# Mutating a nanobody against a polymerase beta nucleotidyltransferase domain-containing protein

The target, a bacterial polymerase beta nucleotidyltransferase domain-containing protein, or possibly one domain of it: MDKDIQSYIFIKKLKSLSFVKAIWLFGSRARGDNDERSDIDIAIICPNITDQEWLEVMDIIENADTLLKIDCVRFESTKISSELYENILKEKKIIYVKNKP

The starting nanobody: DVQLVESGGGLVQPGGSLRLSCAASGFTFSNYDMGWFRQAPGKEREFIGGIDAVVDVTYYAVSVKGRFTISRDNSKNTLYLQMNSLRPEDTAVYYCAAFLTSYYDDDPPLEYWGQGTLVTVSS

The predicted pose of the binder on its target:
């Protein structure tokens, strides 16, 4: 059985960052066609942050409690292709929204 | 039935401005993430930007940030794209799209697309 994405410590650490407004799951895990070894694909919704604040996110990812590859994208400002933006919007599942149940 | 109808396209000189509208019907507008896309002849569809339904945040592709502004009016079920400082490379058919907001463990999200409106930027 796949580990629940919500149970990862790195996810909990990301949720603790004040500038993170939402975390979206995308890719095979969001589509439901993943296996246990599939990458963890997440997008971070964090408008108007500094590059230093983004480095806090990357530090959490680098020290994550998994050997799986984590593809963590800064949704607004990155070098993401239009195809990736479209796929994220089509596939996304919201796993965290700040100040929401 | 769900419909997204874009309007406001036309011919404009470089440096000019246009405002596109996307009128939505057949769904609860406030529950959908909305986005603008464009496709120039012979090119792949390009994401321009969007507005999230849940956190009410706008986001933009680098190619248009600072020149384009996205807004929504939930009382009129309408999404807007204000395009300023237009360039010939902005020439494309512009589409709006709606993506049903989905939470983890829900069914896959649904998507709807408009028919497009042509914007031509030419000197």
């Amino acid at each position: 059985m796949d580990k629940d994405i919500q149970s990862y410590i790195f996810i909990k650490k990301l949720k603790s960052l004040s500038f993170v407004k939402a975390i979206w799951l995308f890719g095979s895990r969001a589509r439901g066609d993943n296996d246990e070894r599939s990458d963890i694909d997440i997008a971070i919704i964090c408008p108007n942050i500094t590059d230093q604040e983004w480095l806090e996110v990357m530090d959490i990812i680098e020290n994550a409690d998994t050997l799986l590859k984590i593809d963590c994208v800064r949704f607004e400002s990155t070098k993401i292709s239009s195809e990736l933006y479209e796929n994220i919007l089509k596939e996304k599942k919201i796993i965290y929204v700040k100040n929401k149940p | 039935d769900v419909q997204l109808v874009e309007s406001g396209g036309g011919l404009v000189q470089p440096g000019g401005s246009l405002r596109l509208s996307c009128a939505a019907s057949g769904f609860t507008f406030s529950n959908y993430d909305m986005g603008w896309f464009r496709q120039a002849p012979g090119k792949e569809r390009e994401f321009i930007g969007g507005i999230d339904a849940v956190v009410d945040v706008t986001y933009y592709a680098v190619s248009v940030k600072g020149r384009f502004t996205i807004s929504r009016d939930n009382s009129k079920n309408t999404l807007y794209l204000q395009m300023n400082s237009l360039r010939p490379e902005d020439t494309a058919v512009y589409y709006c799209a709606a993506f049903l907001t989905s939470y983890y463990d829900d069914d896959p999200p649904l998507e709807y697309w408009g028919q497009g409106t042509l914007v031509t930027v030419s000197s």

The site has a helical side, with target Ser82, Tyr85, Glu86, Leu89 and Lys90, and a strand side, with target Trp24, Lys92, Lys93 and Ile94. The binder's framework rests on the helical side, CDR1 offers Asp33 to target Lys92, and CDR2 and CDR3 reach both sides. Numbering is sequential along each chain, with no antibody scheme. All structures and binding outcomes here are computed, not measured.

## p.Tyr59His

Given p.Tyr59His, the variant is expected to surpass the starting design in binding, and it becomes the running best. In CDR2, the tyrosine lies against target Phe75, Glu76 and Leu89, whereas histidine hydrogen-bonds to target Ser82 and meets Tyr85. The pose shifts, giving binder Gly50 a backbone hydrogen bond to target Tyr85 and costing binder Arg45 its salt bridge to target Glu86. The smaller ring may let the nanobody settle better on the helix.

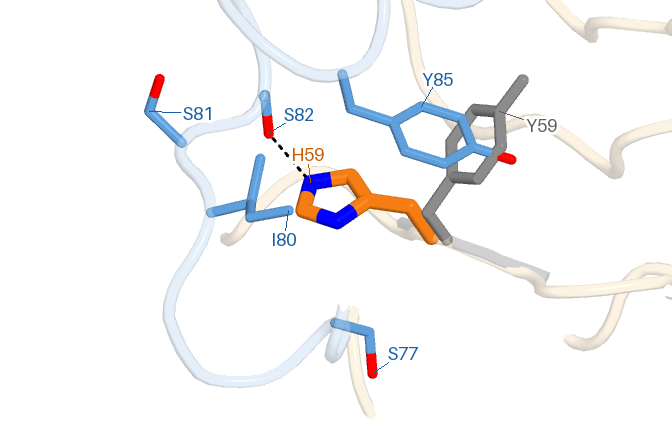
Binder p.Tyr59His near target Ser82 and Tyr85, with the old binder laid onto the new pose, the old side chain gray, the new one orange and target residues blue. Each close-up shows one of several predicted models, with close polar atoms joined by dashes; a bond that most other predictions lack is treated as absent in the text.

## p.Phe99Ile

Variant p.Phe99Ile is modelled as a severely compromised binder beside the running best. Binder Phe99, in CDR3, covers target Leu89 and Lys90, and with isoleucine no reliable pose emerges. A short, branched side chain probably cannot span the same surface.

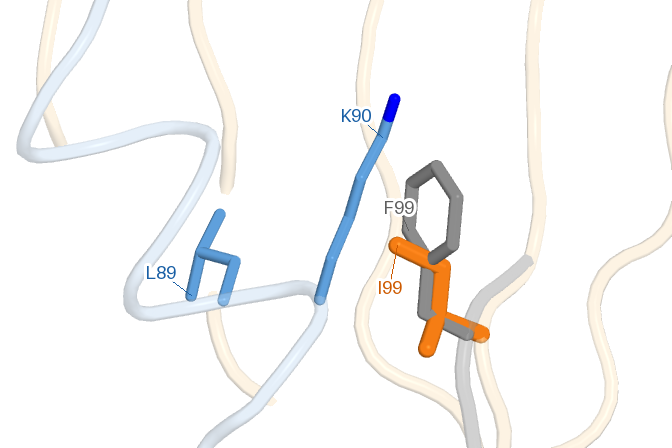
Binder p.Phe99Ile beside target Leu89 and Lys90.

## p.Gly50Ser + p.Tyr103Leu

From what the model says, p.Gly50Ser + p.Tyr103Leu likely diminishes binding greatly. Binder Gly50 bonds through its backbone to target Tyr85, while binder Tyr103, in CDR3, leans on target Ile94 and hydrogen-bonds to target Lys100. The variant cannot be placed with confidence, and this pair alone does not show which mutation is responsible.

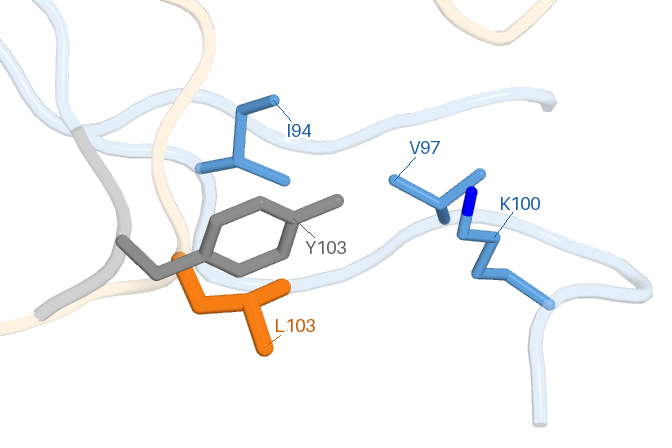
Binder p.Tyr103Leu beside target Ile94, Val97 and Lys100.

## p.Tyr103Leu

Under p.Tyr103Leu alone, interaction with the target is predicted to be strongly disfavoured. The pose is again uncertain, so this mutation suffices for the previous loss, and serine at binder position 50 remains unjudged. Leucine is hydrophobic, but presumably cannot replace both a ring against target Ile94 and a hydroxyl able to reach target Lys100.

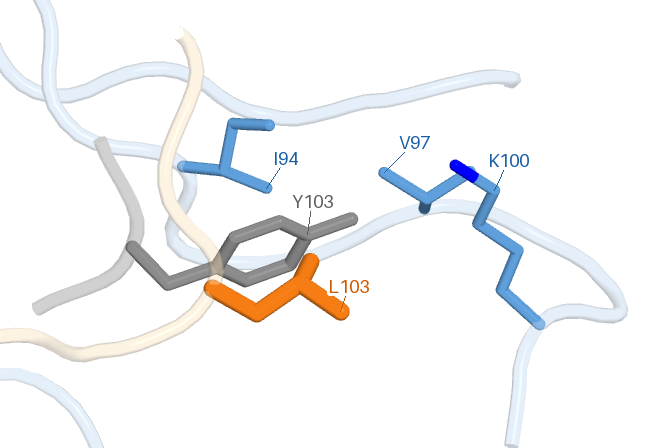
Binder p.Tyr103Leu with target Ile94, Val97 and Lys100.

## p.Phe99Trp

If p.Phe99Trp were made, predicted binding would be about unchanged, so the running best keeps phenylalanine. Tryptophan covers target Leu89 and Lys90 just as the smaller ring does. A flat aromatic face seems to suit the leucine and the lysine's aliphatic stem, with no reward for extra size.

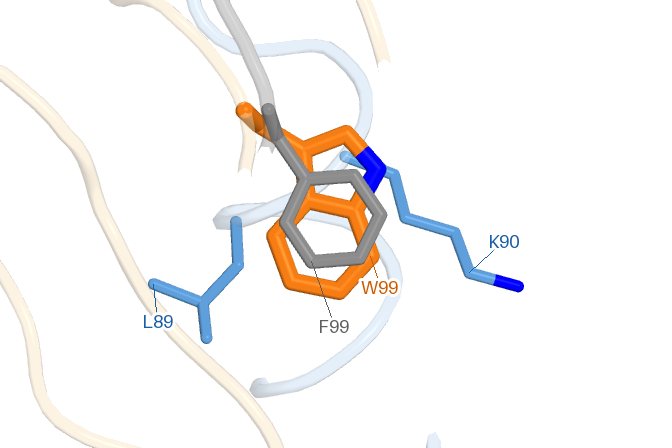
Binder p.Phe99Trp beside target Leu89 and Lys90.

## p.Phe99Met

Given p.Phe99Met, the variant is expected to fall far short of the running best in binding. No dependable pose remains once the ring over target Leu89 and Lys90 is gone. Methionine is long and unbranched yet fares like isoleucine, suggesting that ring shape matters beyond hydrophobicity.

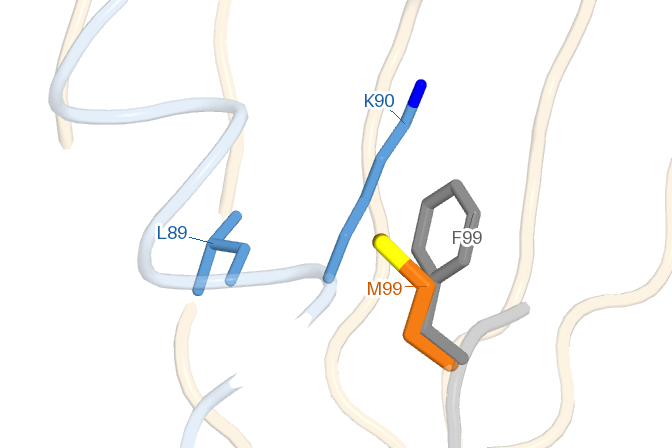
Binder p.Phe99Met beside target Leu89 and Lys90.

## p.Asp52Asn

Variant p.Asp52Asn behaves in the model as a compromised binder. Either side chain touches target Trp24, but the surrounding CDR2 contacts change. Binder Val55 gains target Lys21 and Pro47, while binder Gly50, Val54 and Val57 lose their contacts with target Tyr85, Val97 and Phe75, respectively. Negative charge near target Lys92 may help seat the loop, although the running best has no salt bridge from this position.

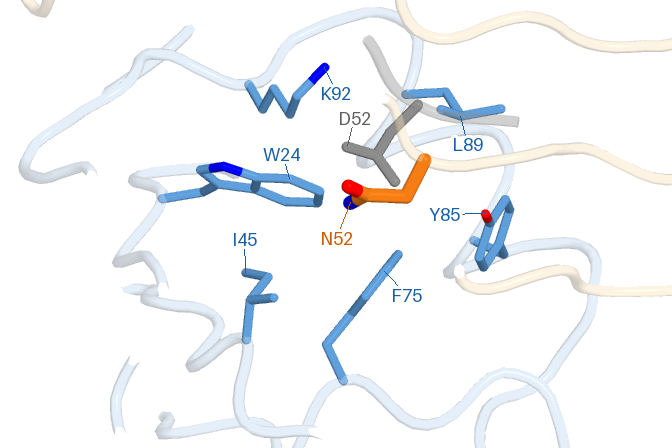
Binder p.Asp52Asn among target Trp24, Tyr85, Leu89 and Lys92.

## p.Gly50Phe + p.Ser102Tyr

According to the model, p.Gly50Phe + p.Ser102Tyr likely weakens binding sharply. Both original residues make backbone hydrogen bonds, binder Gly50 to target Tyr85 and binder Ser102 to the main chain of target Ile94. The variant has no trustworthy pose. Either new ring might crowd a close approach, but their effects cannot be separated.

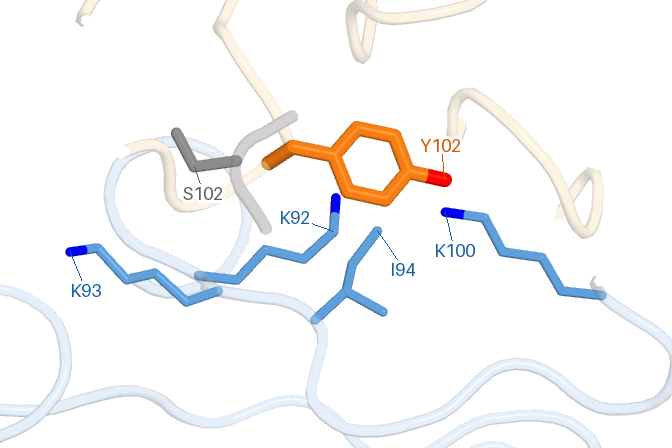
Binder p.Ser102Tyr, laid onto the earlier pose, near target Lys92, Lys93, Ile94 and Lys100.

## p.His59Asn + p.Tyr104Asn

Under p.His59Asn + p.Tyr104Asn, interaction is expected to be heavily disfavoured. Binder His59 engages target Ser82 and Tyr85, and binder Tyr104, in CDR3, touches target Ile5. With small amides replacing both rings, the model finds no convincing placement. Lost packing at either position could be the cause.

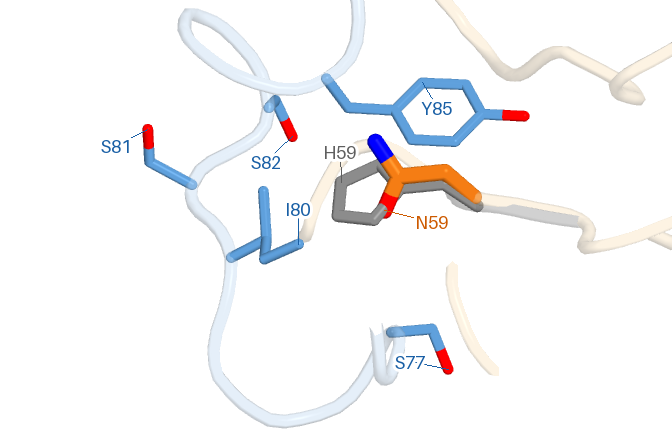
Binder p.His59Asn, laid onto the earlier pose, near target Ile80, Ser82 and Tyr85.

## p.Ile51Leu + p.Thr58Ser

If p.Ile51Leu + p.Thr58Ser were made, the model suggests binding would be compromised. Both CDR2 positions only graze target Tyr85, before and after, and position 58 trades a glancing contact with target Ser77 for Glu76. Binder Asp52 even gains a salt bridge to target Lys92, so the contacts do not explain the loss.

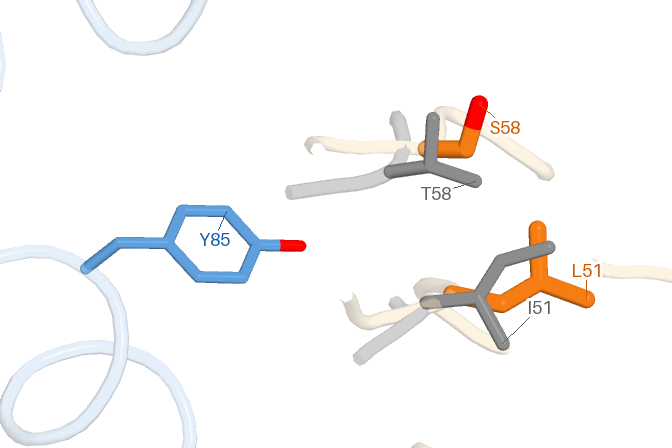
Binder p.Ile51Leu + p.Thr58Ser beside target Tyr85.

## p.Asp33Gly

Given p.Asp33Gly, binding is expected to fall far below that of the running best. Binder Asp33 sits against target Leu89 and forms a salt bridge with target Lys92. Glycine has no side chain for either role, which plausibly explains why the pose becomes undefined.

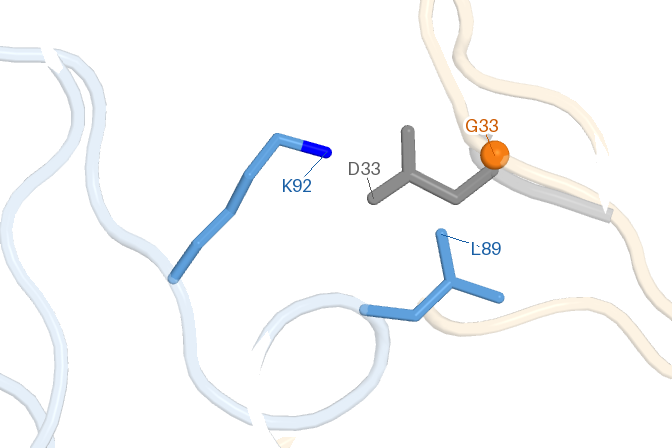
Binder p.Asp33Gly, laid onto the earlier pose, beside target Leu89 and Lys92.

## p.Ser102Met

Variant p.Ser102Met is predicted to be a poorer binder than the running best. Binder Ser102 pairs with target Ile94 backbone to backbone, a bond that methionine could in principle keep. Without a reliable pose for the variant, the reason stays open.

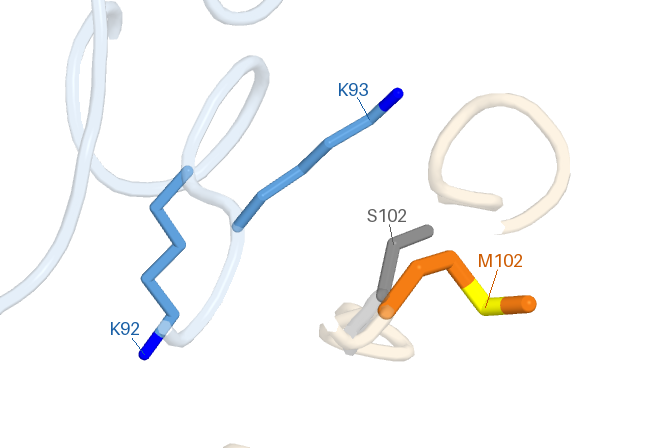
Binder p.Ser102Met beside target Lys92 and Lys93.

## p.His59Val + p.Ser102Arg

From what the model says, p.His59Val + p.Ser102Arg likely enhances binding, and both mutations enter the running best. Binder Val59 gives up histidine's hydrogen bond to target Ser82 and nestles against target Phe75 and Tyr85. Binder Arg102 keeps the backbone pairing with target Ile94, lies along target Lys93 despite their like charges, and hydrogen-bonds to the backbone of target Ala30 and Glu91.

Elsewhere, binder Tyr104 gains a backbone hydrogen bond to target Lys93, while binder Gly50 and Val57 lose theirs to target Tyr85. Valine's apolar packing and arginine's long reach are both plausible contributors, but neither is isolated.

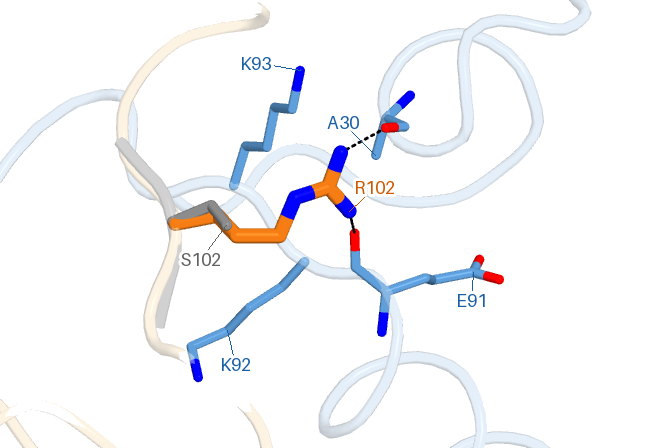
Binder p.Ser102Arg among target Ala30, Glu91, Lys92 and Lys93.

## p.Val57Phe

Under p.Val57Phe, the modelled interaction is essentially unaffected, and valine stays. In CDR2, the ring retains valine's contacts with target Ile45 and Phe75 and adds Glu76, Ser77 and Tyr85, the last with a backbone hydrogen bond. However, binder Val54, Val59 and Tyr104 lose contacts with target Ile94, Phe75 and Lys93, respectively, so gains and losses may cancel.

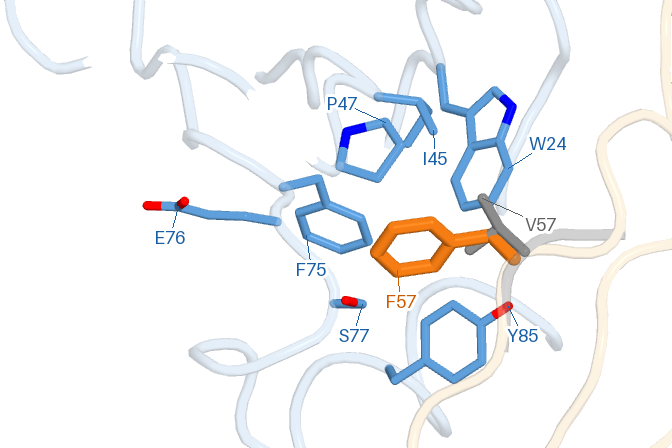
Binder p.Val57Phe among target Ile45, Phe75, Glu76, Ser77 and Tyr85.

## p.Phe99Asp

If p.Phe99Asp were made, predicted binding would be severely compromised. In the running best, binder Phe99 rests on target Lys90. Aspartate might seem a natural partner for a lysine, yet no credible pose results, which again points to a need for an aromatic surface.

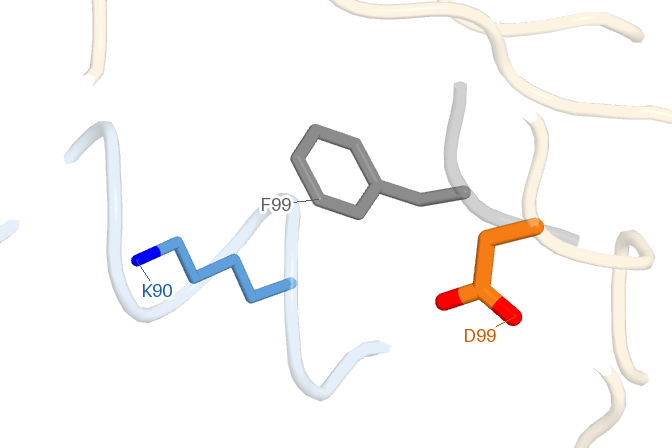
Binder p.Phe99Asp beside target Lys90.

## p.Tyr104Arg

Given p.Tyr104Arg, the variant is expected to roughly equal the running best in binding, and it is not carried forward. The tyrosine's backbone hydrogen bond to target Lys93 gives way to a marginal contact. Target Lys90 gains a salt bridge with binder Glu111 but also comes near the like charge of binder Arg45. The ring at position 104 appears dispensable in this background.

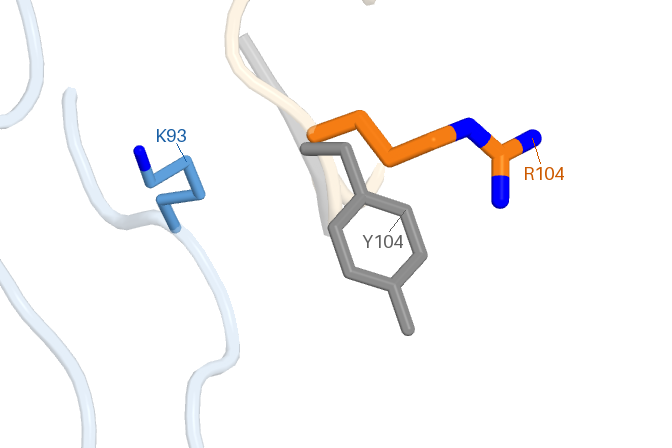
Binder p.Tyr104Arg beside target Lys93.

## p.Asp33Arg

Variant p.Asp33Arg is computed to be a far weaker binder than the running best. It replaces the acid that touches target Leu89 and pairs with target Lys92, and the model cannot settle on a pose. Repulsion and bulk may contribute, but the similar result with glycine suggests that losing the aspartate is enough.

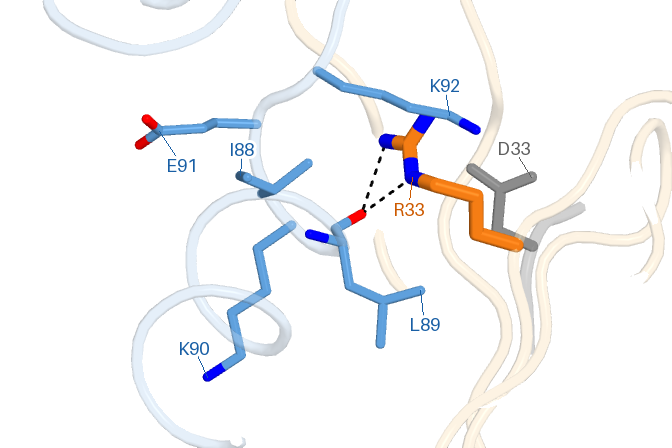
Binder p.Asp33Arg near target Leu89, Lys90, Glu91 and Lys92.

## p.Asp52Glu

By the model's account, p.Asp52Glu likely enhances binding, and the variant becomes the running best. Aspartate touches only target Trp24. Glutamate keeps that contact, reaches target Leu89, forms a salt bridge with target Lys92 and makes a backbone hydrogen bond to target Tyr85. Binder Val57 also recovers its backbone bond to that tyrosine. The extra methylene seems to bring the charge within reach of the lysine while adding packing.

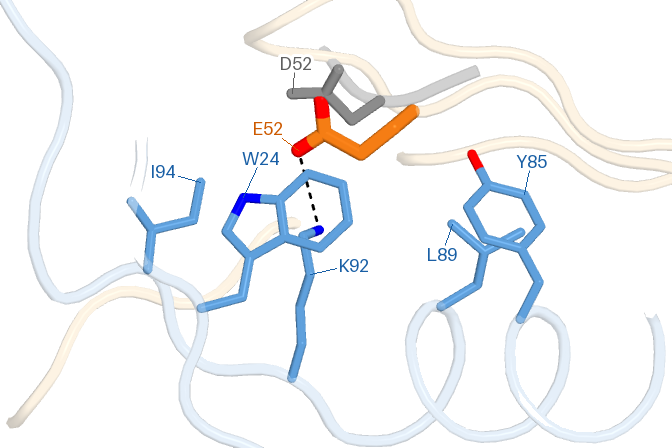
Binder p.Asp52Glu among target Trp24, Tyr85, Leu89, Lys92 and Ile94.

## p.Asp52Glu + p.Tyr59Val + p.Ser102Arg

The best design overall carries these three changes from the start. It is predicted to bind far better than the starting nanobody, with a confidently modelled interface.

Its sequence: DVQLVESGGGLVQPGGSLRLSCAASGFTFSNYDMGWFRQAPGKEREFIGGIEAVVDVTVYAVSVKGRFTISRDNSKNTLYLQMNSLRPEDTAVYYCAAFLTRYYDDDPPLEYWGQGTLVTVSS

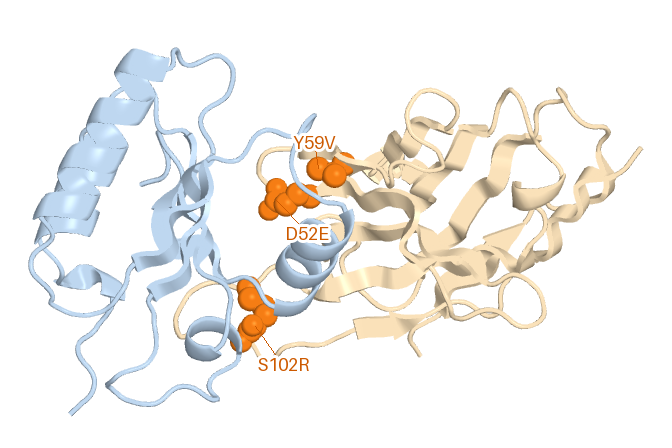
The whole complex, with the target pale blue, the binder pale orange and the side chains of p.Asp52Glu + p.Tyr59Val + p.Ser102Arg as orange spheres.

## What this target wants from a binder

The predictions favour acids around target Lys92, with aspartate at binder position 33 and the longer glutamate at 52. They also favour aromatics on the neighbouring surface: phenylalanine or tryptophan at binder 99 over target Leu89 and Lys90, and tyrosine at binder 103 against target Ile94. Valine at binder 59, beside target Tyr85, and arginine at binder 102, bonding to the target's backbone, are supported as a pair. Binder framework residues Phe37 and Phe47 cover the helical side but are untested, while binder 57 tolerates phenylalanine and 104 arginine without gain.

The predictions argue against removing either acid, replacing the rings at binder 99 or 103 with non-aromatic side chains, and placing methionine at 102. Even conservative changes call for care, since the paired mutations at binder 51 and 58 lower predicted binding from positions that hardly meet the target.